Scientist: The target is Migration and invasion enhancer 1: MVKVEVEYCGTCNFSGQCQLLRQFLLASNPDLEVSCRQGRRGSFEVAIDGQLVHSKLSSLAFPQHASVLDQVQRAQRGESVNTVREEPIKDCILM

The starting nanobody, numbered sequentially along its chain, is: QVQLQESGGGLVQPGGSLRLSCAASGYTSSTGASNWVRQAPGEGREWVSGIFNEDGSAYYADSVKGRFTIARDNVKNTLYLLMDSLKSDDTAVYYCAREYETDDPGVYRFYWGQGTQVTVSS

Predicted starting complex, target first:
């Protein structure tokens, strides 16, 4: 079972961003567990099976949902995961 | 035990409309979202629309915006998908997928229904 963990900034109102990513991922894969946990200010950090694949603290951007899904699918095949592609910083992420 | 049962699928001509229903028994989550997900033959599952259980905010995939409407009736514990302006690309099995929080706080999964077939053919 692949586990996706997201740390997000609660005071930044990023909980909705986490919920949208979670629904997108769970829709594609019935065997995932996805967690959204409040954490550091400015964070939106995505880890797959303990491997960090995206850091908003480093990149200042949200991840592309399709790129996160690609890495989840790699993990499900037993493959290594890579850093995901980012959304342009100028846009709010809506699905 | 939670059970989800979809209904309302069928054969319809392009440009037609359908209303899908998902009756739930035992589903009580006040967090997470309730969703429609579809799977076309030979393809992966595609998220279509969701509604947040807490506040009723609705969200849609770009491919269905302006054509589909998600709704809920909390008294009947039923989720709906109103589908208008149907296209052949909408042909799929449509699943109800409703989130629950696991015993591990903050960790979510879906309950899944059995699916209902929607076929849009000219």
């Amino acid at each position: 079972m692949v586990k996706v963990e997201v740390e997000y900034c609660g005071t930044c109102n990023f909980s909705g961003q986490c919920q949208l990513l979670r629904q997108f991922l769970l829709a594609s894969n019935p065997d995932l567990e996805v967690s959204c946990r409040q954490g550091r200010r400015g964070s939106f950090e995505v880890a797959i099976d303990g491997q960090l694949v995206h850091s908003k603290l480093s990149s200042l951007a949200f991840p592309q949902h399709a790129s996160v899904l690609d890495q989840v699918q790699r993990a499900q095949r037993g493959e290594s995961v890579n850093t995901v592609r980012e959304e342009p910083i100028k846009d709010c992420i809506l699905m | 035990q939670v059970q989800l049962q979809e209904s309302g699928g069928g054969l319809v001509q392009p440009g037609g409309s359908l209303r899908l229903s998902c009756a739930a028994s035992g589903y009580t989550s006040s967090t997470g979202a309730s969703n429609w997900v579809r799977q076309a033959p030979g393809e992966g599952r595609e998220w279509v629309s969701g509604i947040f259980n807490e506040d009723g905010s609705a969200y849609y995939a770009d491919s269905v915006k302006g054509r589909f409407t998600i709704a809920r009736d909390n008294v009947k514990n039923t989720l709906y998908l109103l589908m208008d302006s149907l296209k052949s690309d909408d042909t799929a099995v449509y699943y109800c997928a409703r989130e629950y929080e696991t015993d591990d706080p903050g960790v979510y999964r879906f309950y899944w229904g059995q699916g209902t077939q929607v076929t849009v053919s000219s």

Colleague: Every structure and binding outcome here is a computed prediction, not a measurement.

Scientist: Would Phe52Met, Val107Thr and Phe110Asp together in the binder help or hurt the interaction?

Colleague: Hurt, and badly, the predictions say. Originally, Phe52 rests on target Gln19 and Leu20, Val107 on target Glu33 and Ser35, and Phe110 on target Leu26 and Ala27. The variant has no reliable placement, and this round alone can't assign blame.

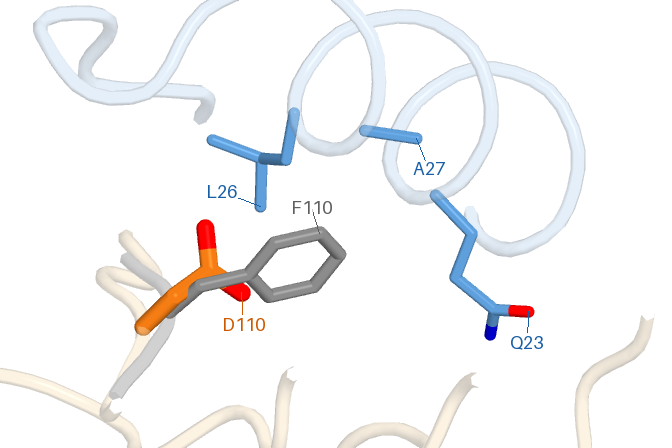
Phe110Asp, overlaid on the earlier pose, with the old side chain gray, the new one orange, and target Gln23, Leu26 and Ala27 blue. These views use one predicted model apiece and draw its polar contacts as dashes; the text counts only contacts that most of the models share.

Scientist: Does Phe110Pro make this a weaker binder?

Colleague: Yes, it's predicted to be far weaker. This CDR3 ring covers Leu26 and Ala27 on the target's helix, and with proline no convincing complex emerges. Proline may both uncover that nonpolar patch and distort the loop.

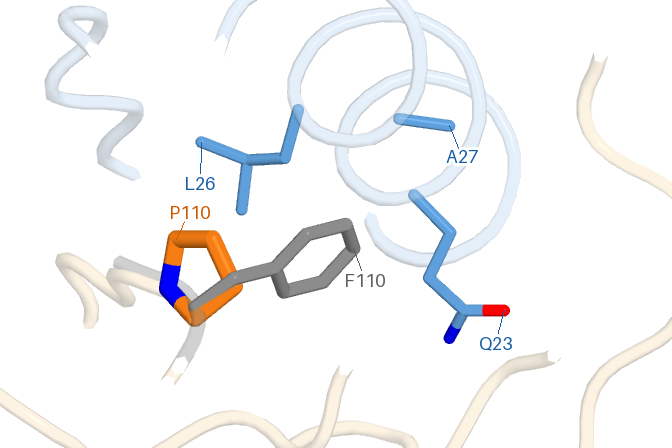
Phe110Pro, overlaid on the earlier pose, near target Gln23, Leu26 and Ala27.

Scientist: If Tyr59Leu were built, would it beat the baseline, our best design so far?

Colleague: Probably not; it's expected to fall far short. Tyr59 in CDR2 leans on target Leu20, while the variant's position is uncertain. Leucine should suit a nonpolar neighbor, so that contact doesn't explain the loss.

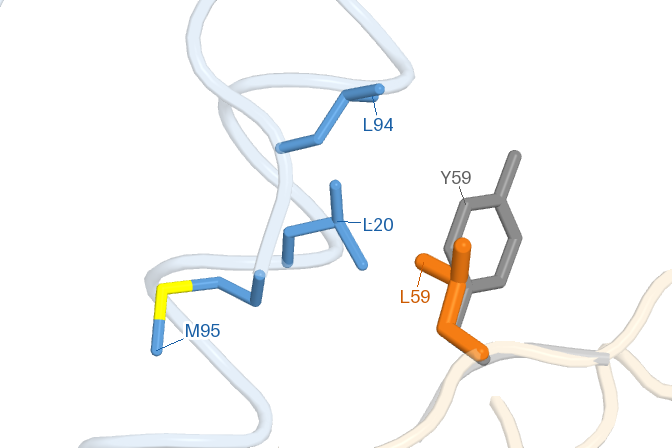
Tyr59Leu, overlaid on the earlier pose, near target Leu20, Leu94 and Met95.

Scientist: Can you tell me if combining Ala33Trp, Phe52Met and Glu54Asp weakens the binder?

Colleague: Yes, modelled binding is much weaker, with no dependable arrangement. In the baseline, Ala33 in CDR1 sits against target Gln23, Phe52 meets the same helix, and Glu54 has no lasting contact. Tryptophan might crowd the helix, but its effect isn't isolated.

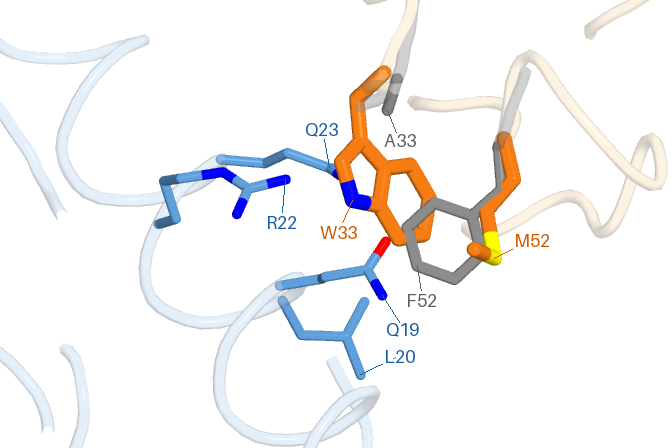
Ala33Trp and Phe52Met, overlaid on the earlier pose, near target Gln19, Leu20, Arg22 and Gln23.

Scientist: Does Gly106Met give better affinity than the baseline?

Colleague: No, far poorer predicted affinity. Gly106 in CDR3 forms a backbone-to-backbone hydrogen bond with Cys36 on a target strand. The variant can't be placed confidently, perhaps because that close approach needs glycine's small size or flexibility.

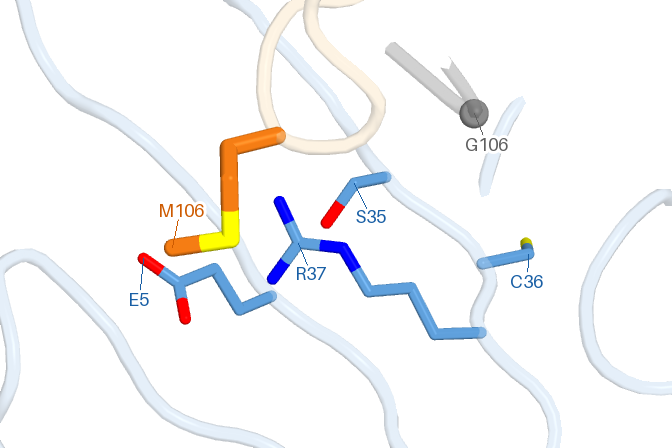
Gly106Met, overlaid on the earlier pose, near target Glu5, Ser35, Cys36 and Arg37.

Scientist: Would the binder replacement Asn35Ser help or hurt?

Colleague: Hurt, according to the prediction. Asn35 in CDR1 only grazes target Gln23, yet the shorter serine leaves the binding geometry unresolved. So faint a contact offers little explanation.

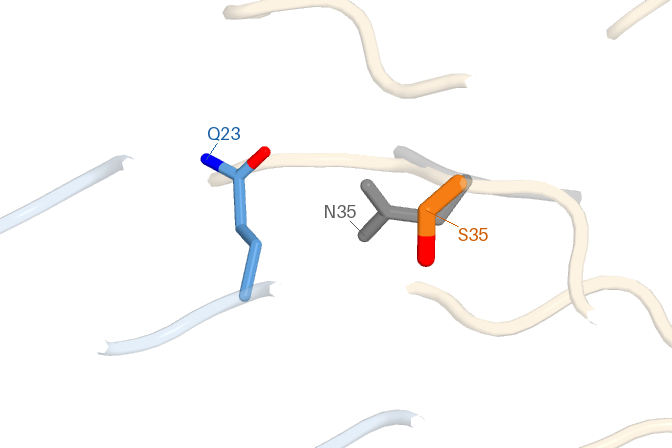
Asn35Ser, overlaid on the earlier pose, near target Gln23.

Scientist: Does Phe52Met alone weaken binding?

Colleague: No, computed binding is about unchanged, so the baseline stays. Flexible, nonpolar methionine covers target Gln19 and Leu20 as the ring does. Binder Asn35 settles against target Gln23, while CDR3 loses its backbone bonds to target Val34 and Cys36 and its packing against target Ser35.

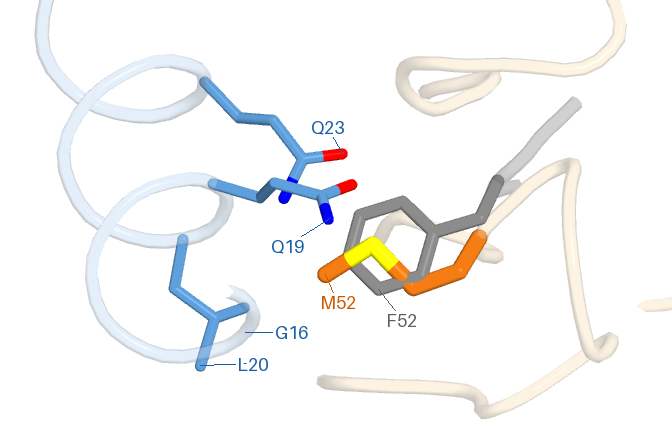
Phe52Met near target Gly16, Gln19, Leu20 and Gln23.

Scientist: Assuming Phe110Thr were built, would it beat the baseline?

Colleague: Probably not; the prediction puts it far behind, without a trustworthy fit. Small, polar threonine is presumably a poor substitute for the ring over target Leu26 and Ala27, at least with the surrounding binder residues unchanged.

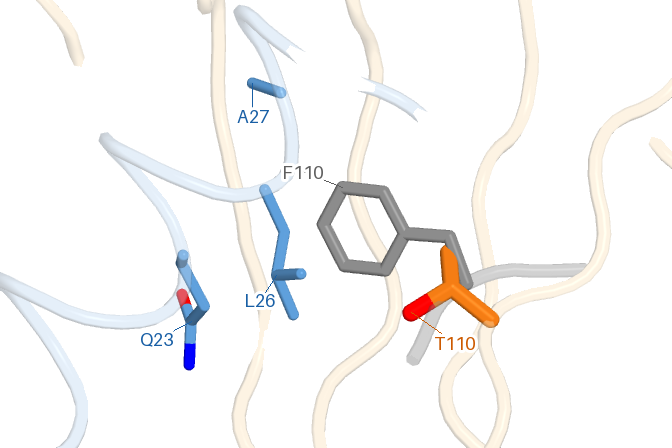
Phe110Thr, overlaid on the earlier pose, near target Gln23, Leu26 and Ala27.

Scientist: I wonder whether Phe110Asp by itself makes a weaker binder.

Colleague: Yes, a far weaker one in the prediction, with no settled orientation. Putting a charge where phenylalanine meets target Leu26 and Ala27 probably means shedding water without gaining a partner. This replacement could suffice to explain the first round.

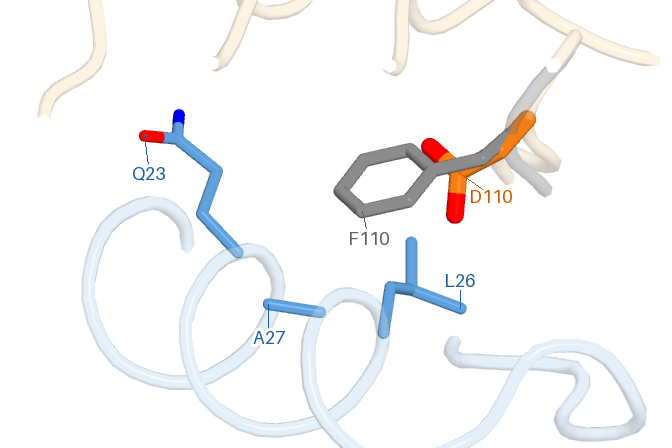
Phe110Asp, overlaid on the earlier pose, near target Gln23, Leu26 and Ala27.

Scientist: Does Gly106Lys improve on the baseline's affinity?

Colleague: No, expected affinity is much poorer. There's no credible complex in which to find glycine's backbone bond to target Cys36. Lysine and methionine fare alike, suggesting that bulk or backbone shape matters here more than charge.

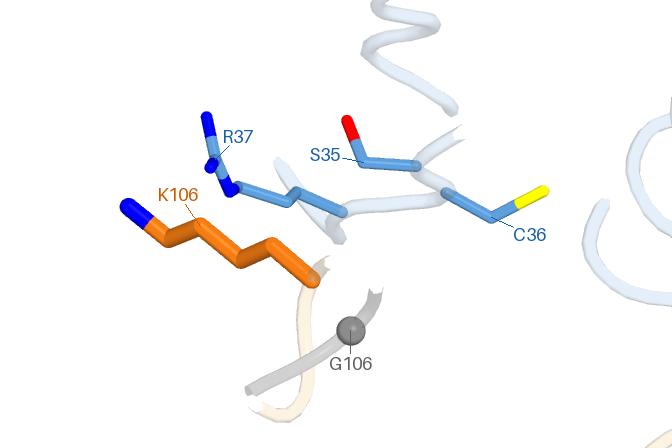
Gly106Lys, overlaid on the earlier pose, near target Ser35, Cys36 and Arg37.

Scientist: Would Val107Thr alone help or hurt?

Colleague: Help, by a large predicted margin, and it becomes the baseline. Threonine keeps valine's packing against target Glu33 and Ser35 and adds a hydrogen bond to target Arg37. A similar branched shape carrying a hydroxyl plausibly suits this polar strand better. Elsewhere, binder Arg109 gains contact with target Met1, and binder Trp112 loses contact with target Pro30.

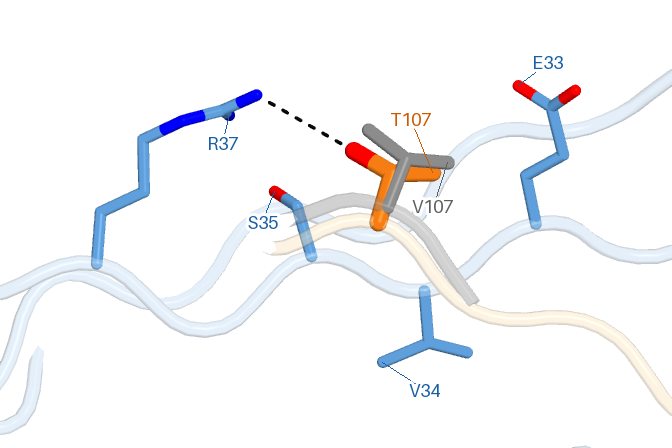
Val107Thr near target Glu33, Val34, Ser35 and Arg37.

Scientist: Does Asn35Tyr make this baseline a weaker binder?

Colleague: Yes, far weaker as modelled. Asparagine just brushes target Gln23, and the tyrosine variant finds no clear seat on the target. The large ring may lack room among its present neighbors.

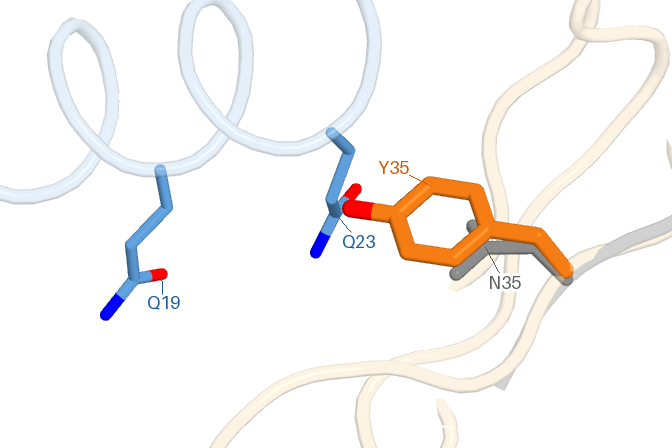
Asn35Tyr, overlaid on the earlier pose, near target Gln19 and Gln23.

Scientist: If Arg109His were built, would it outdo the baseline?

Colleague: Probably not; it's predicted to trail by a long way. Arg109 in CDR3 lies against target Met1 and Glu33, while histidine leaves the complex ill-defined. Shorter and mostly neutral, it may lack the reach and charge suited to this acidic stretch.

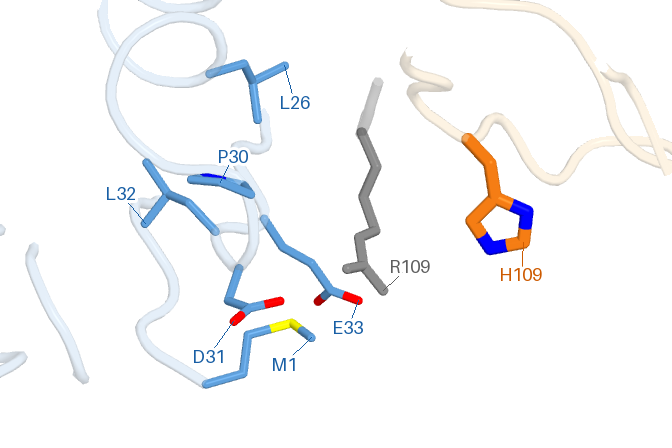
Arg109His, overlaid on the earlier pose, near target Met1, Asp31 and Glu33.

Scientist: Could you tell me if Phe52Leu makes the binder weaker?

Colleague: Not weaker; predicted to be stronger, in fact, so Leu52 joins Thr107 in the baseline. Here both phenylalanine and leucine rest against target Gln19. The compact leucine may fit the helix more comfortably, though the unchanged contact doesn't explain the gain.

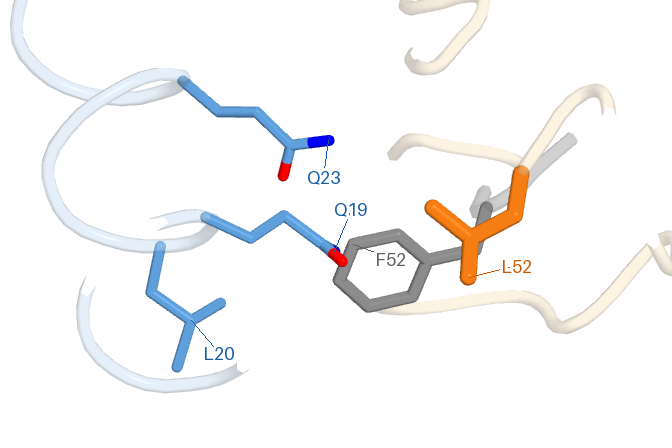
Phe52Leu near target Gln19, Leu20 and Gln23.

Scientist: With Leu52 in place, does Asn35Tyr give better affinity?

Colleague: No, computed affinity is again far poorer. Asparagine's glancing contact with target Gln23 gives way to an uncertain binding mode. If crowding is the problem, Leu52 doesn't relieve it.

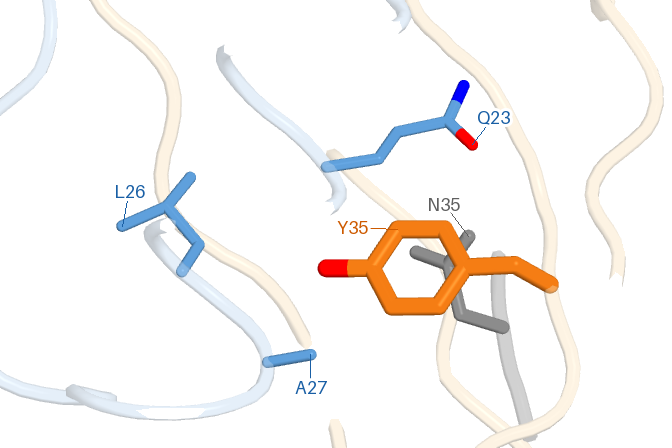
Asn35Tyr near target Gln23, Leu26 and Ala27.

Scientist: Would Asn35Tyr, Tyr59Thr and Phe110Ala together help or hurt?

Colleague: Help, the prediction says, and all three enter the baseline. Tyr35 now presses against target Gln23 and Ala27, while Ala110 gives up phenylalanine's contacts with target Leu26 and Ala27. Thr59 meets target Leu20, whereas Tyr59 in the preceding baseline only skims target Gln19. Binder Ala33 also gains packing against target Gln23, and binder Trp47 a hydrogen bond to it.

Shrinking residue 110 may make room for Tyr35, letting one ring take over from another on the helix. That's an inference, since three residues change together.

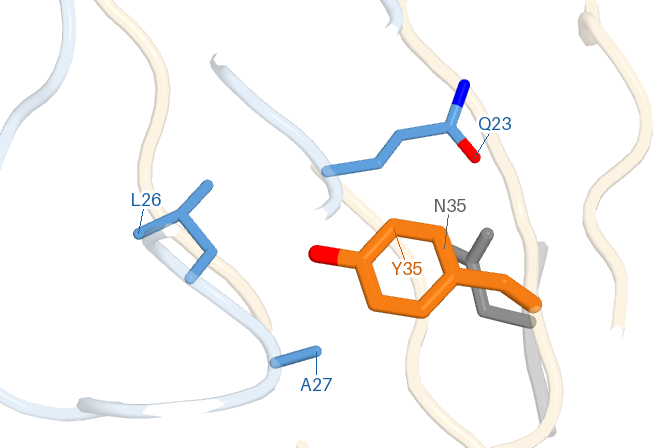
Asn35Tyr near target Gln23, Leu26 and Ala27.

Scientist: Does Tyr35Asn, keeping Thr59 and Ala110, make a weaker binder?

Colleague: Yes, predicted binding is weaker, so Tyr35 stays. Asparagine hydrogen-bonds to target Gln23 but loses the ring's packing there and on target Ala27. Binder Thr107 gains a hydrogen bond to target Ser35, but Trp47 loses its bond to target Gln23, and Thr59 its contact with target Leu20. In this setting, tyrosine itself appears to contribute.

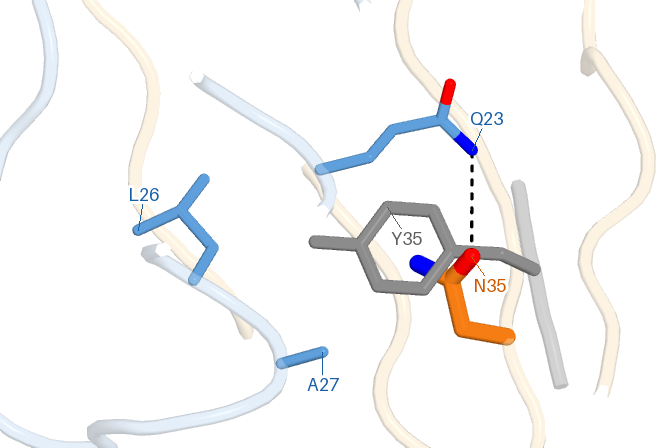
Tyr35Asn near target Gln23, Leu26 and Ala27.

Scientist: Assuming Leu52Met were built, would it beat the baseline?

Colleague: Probably not; they're expected to be about even, and Leu52 stays. Both lie against target Gln19, suggesting that this position accepts more than one nonpolar shape.

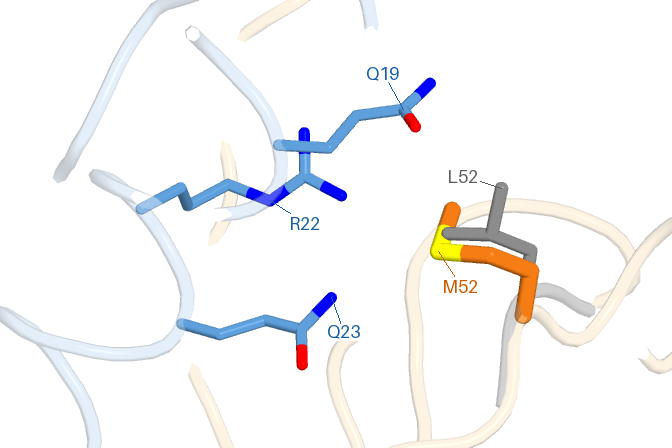
Leu52Met near target Gln19, Arg22 and Gln23.

Scientist: Which design ranks best overall?

Colleague: The one carrying Asn35Tyr, Phe52Leu, Tyr59Thr, Val107Thr and Phe110Ala, which has a confidently modelled interface and far better predicted binding than the start: QVQLQESGGGLVQPGGSLRLSCAASGYTSSTGASYWVRQAPGEGREWVSGILNEDGSATYADSVKGRFTIARDNVKNTLYLLMDSLKSDDTAVYYCAREYETDDPGTYRAYWGQGTQVTVSS

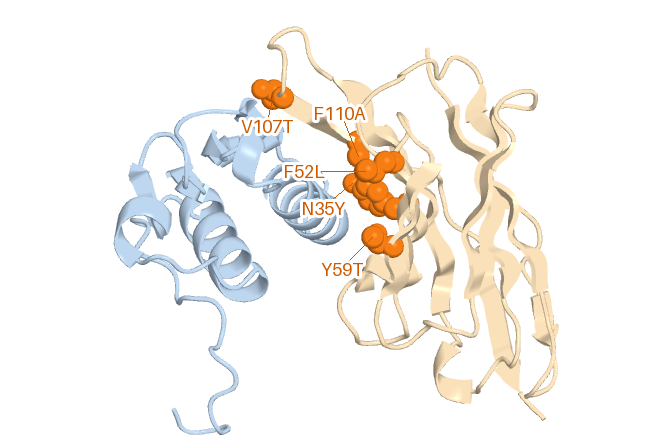
The whole final complex, with the target pale blue, the binder pale orange, and side chains that differ from the start as orange spheres.

Scientist: What does this target want from a binder?

Colleague: The predictions favor covering its helix while pairing with its strand. On the helix, binder Tyr35, Val37, Trp47 and Trp112 surround target Ala27, and binder Ala33, Tyr35 and Trp47 meet target Gln23. Leucine or methionine at binder position 52 covers target Gln19, Thr59 meets target Leu20, and Glu99 forms a salt bridge with target Arg22.

Along the strand, they favor backbone bonds from binder Gly106 and Tyr108 to target Cys36 and Val34, and a small hydrogen-bonding side chain, Thr107, facing target Arg37. Complementary charges flank these: binder Asp104 pairs with target Lys3 and Arg37, and binder Arg109 with target Asp31.

In the binder, the predictions argue against long side chains at 106, histidine at 109, leucine at 59, serine at 35, and a lone change to aspartate, proline or threonine at 110. They favor Tyr35 alongside Ala110 and Thr59, but not alongside Phe110 and Tyr59, so those positions are best judged together.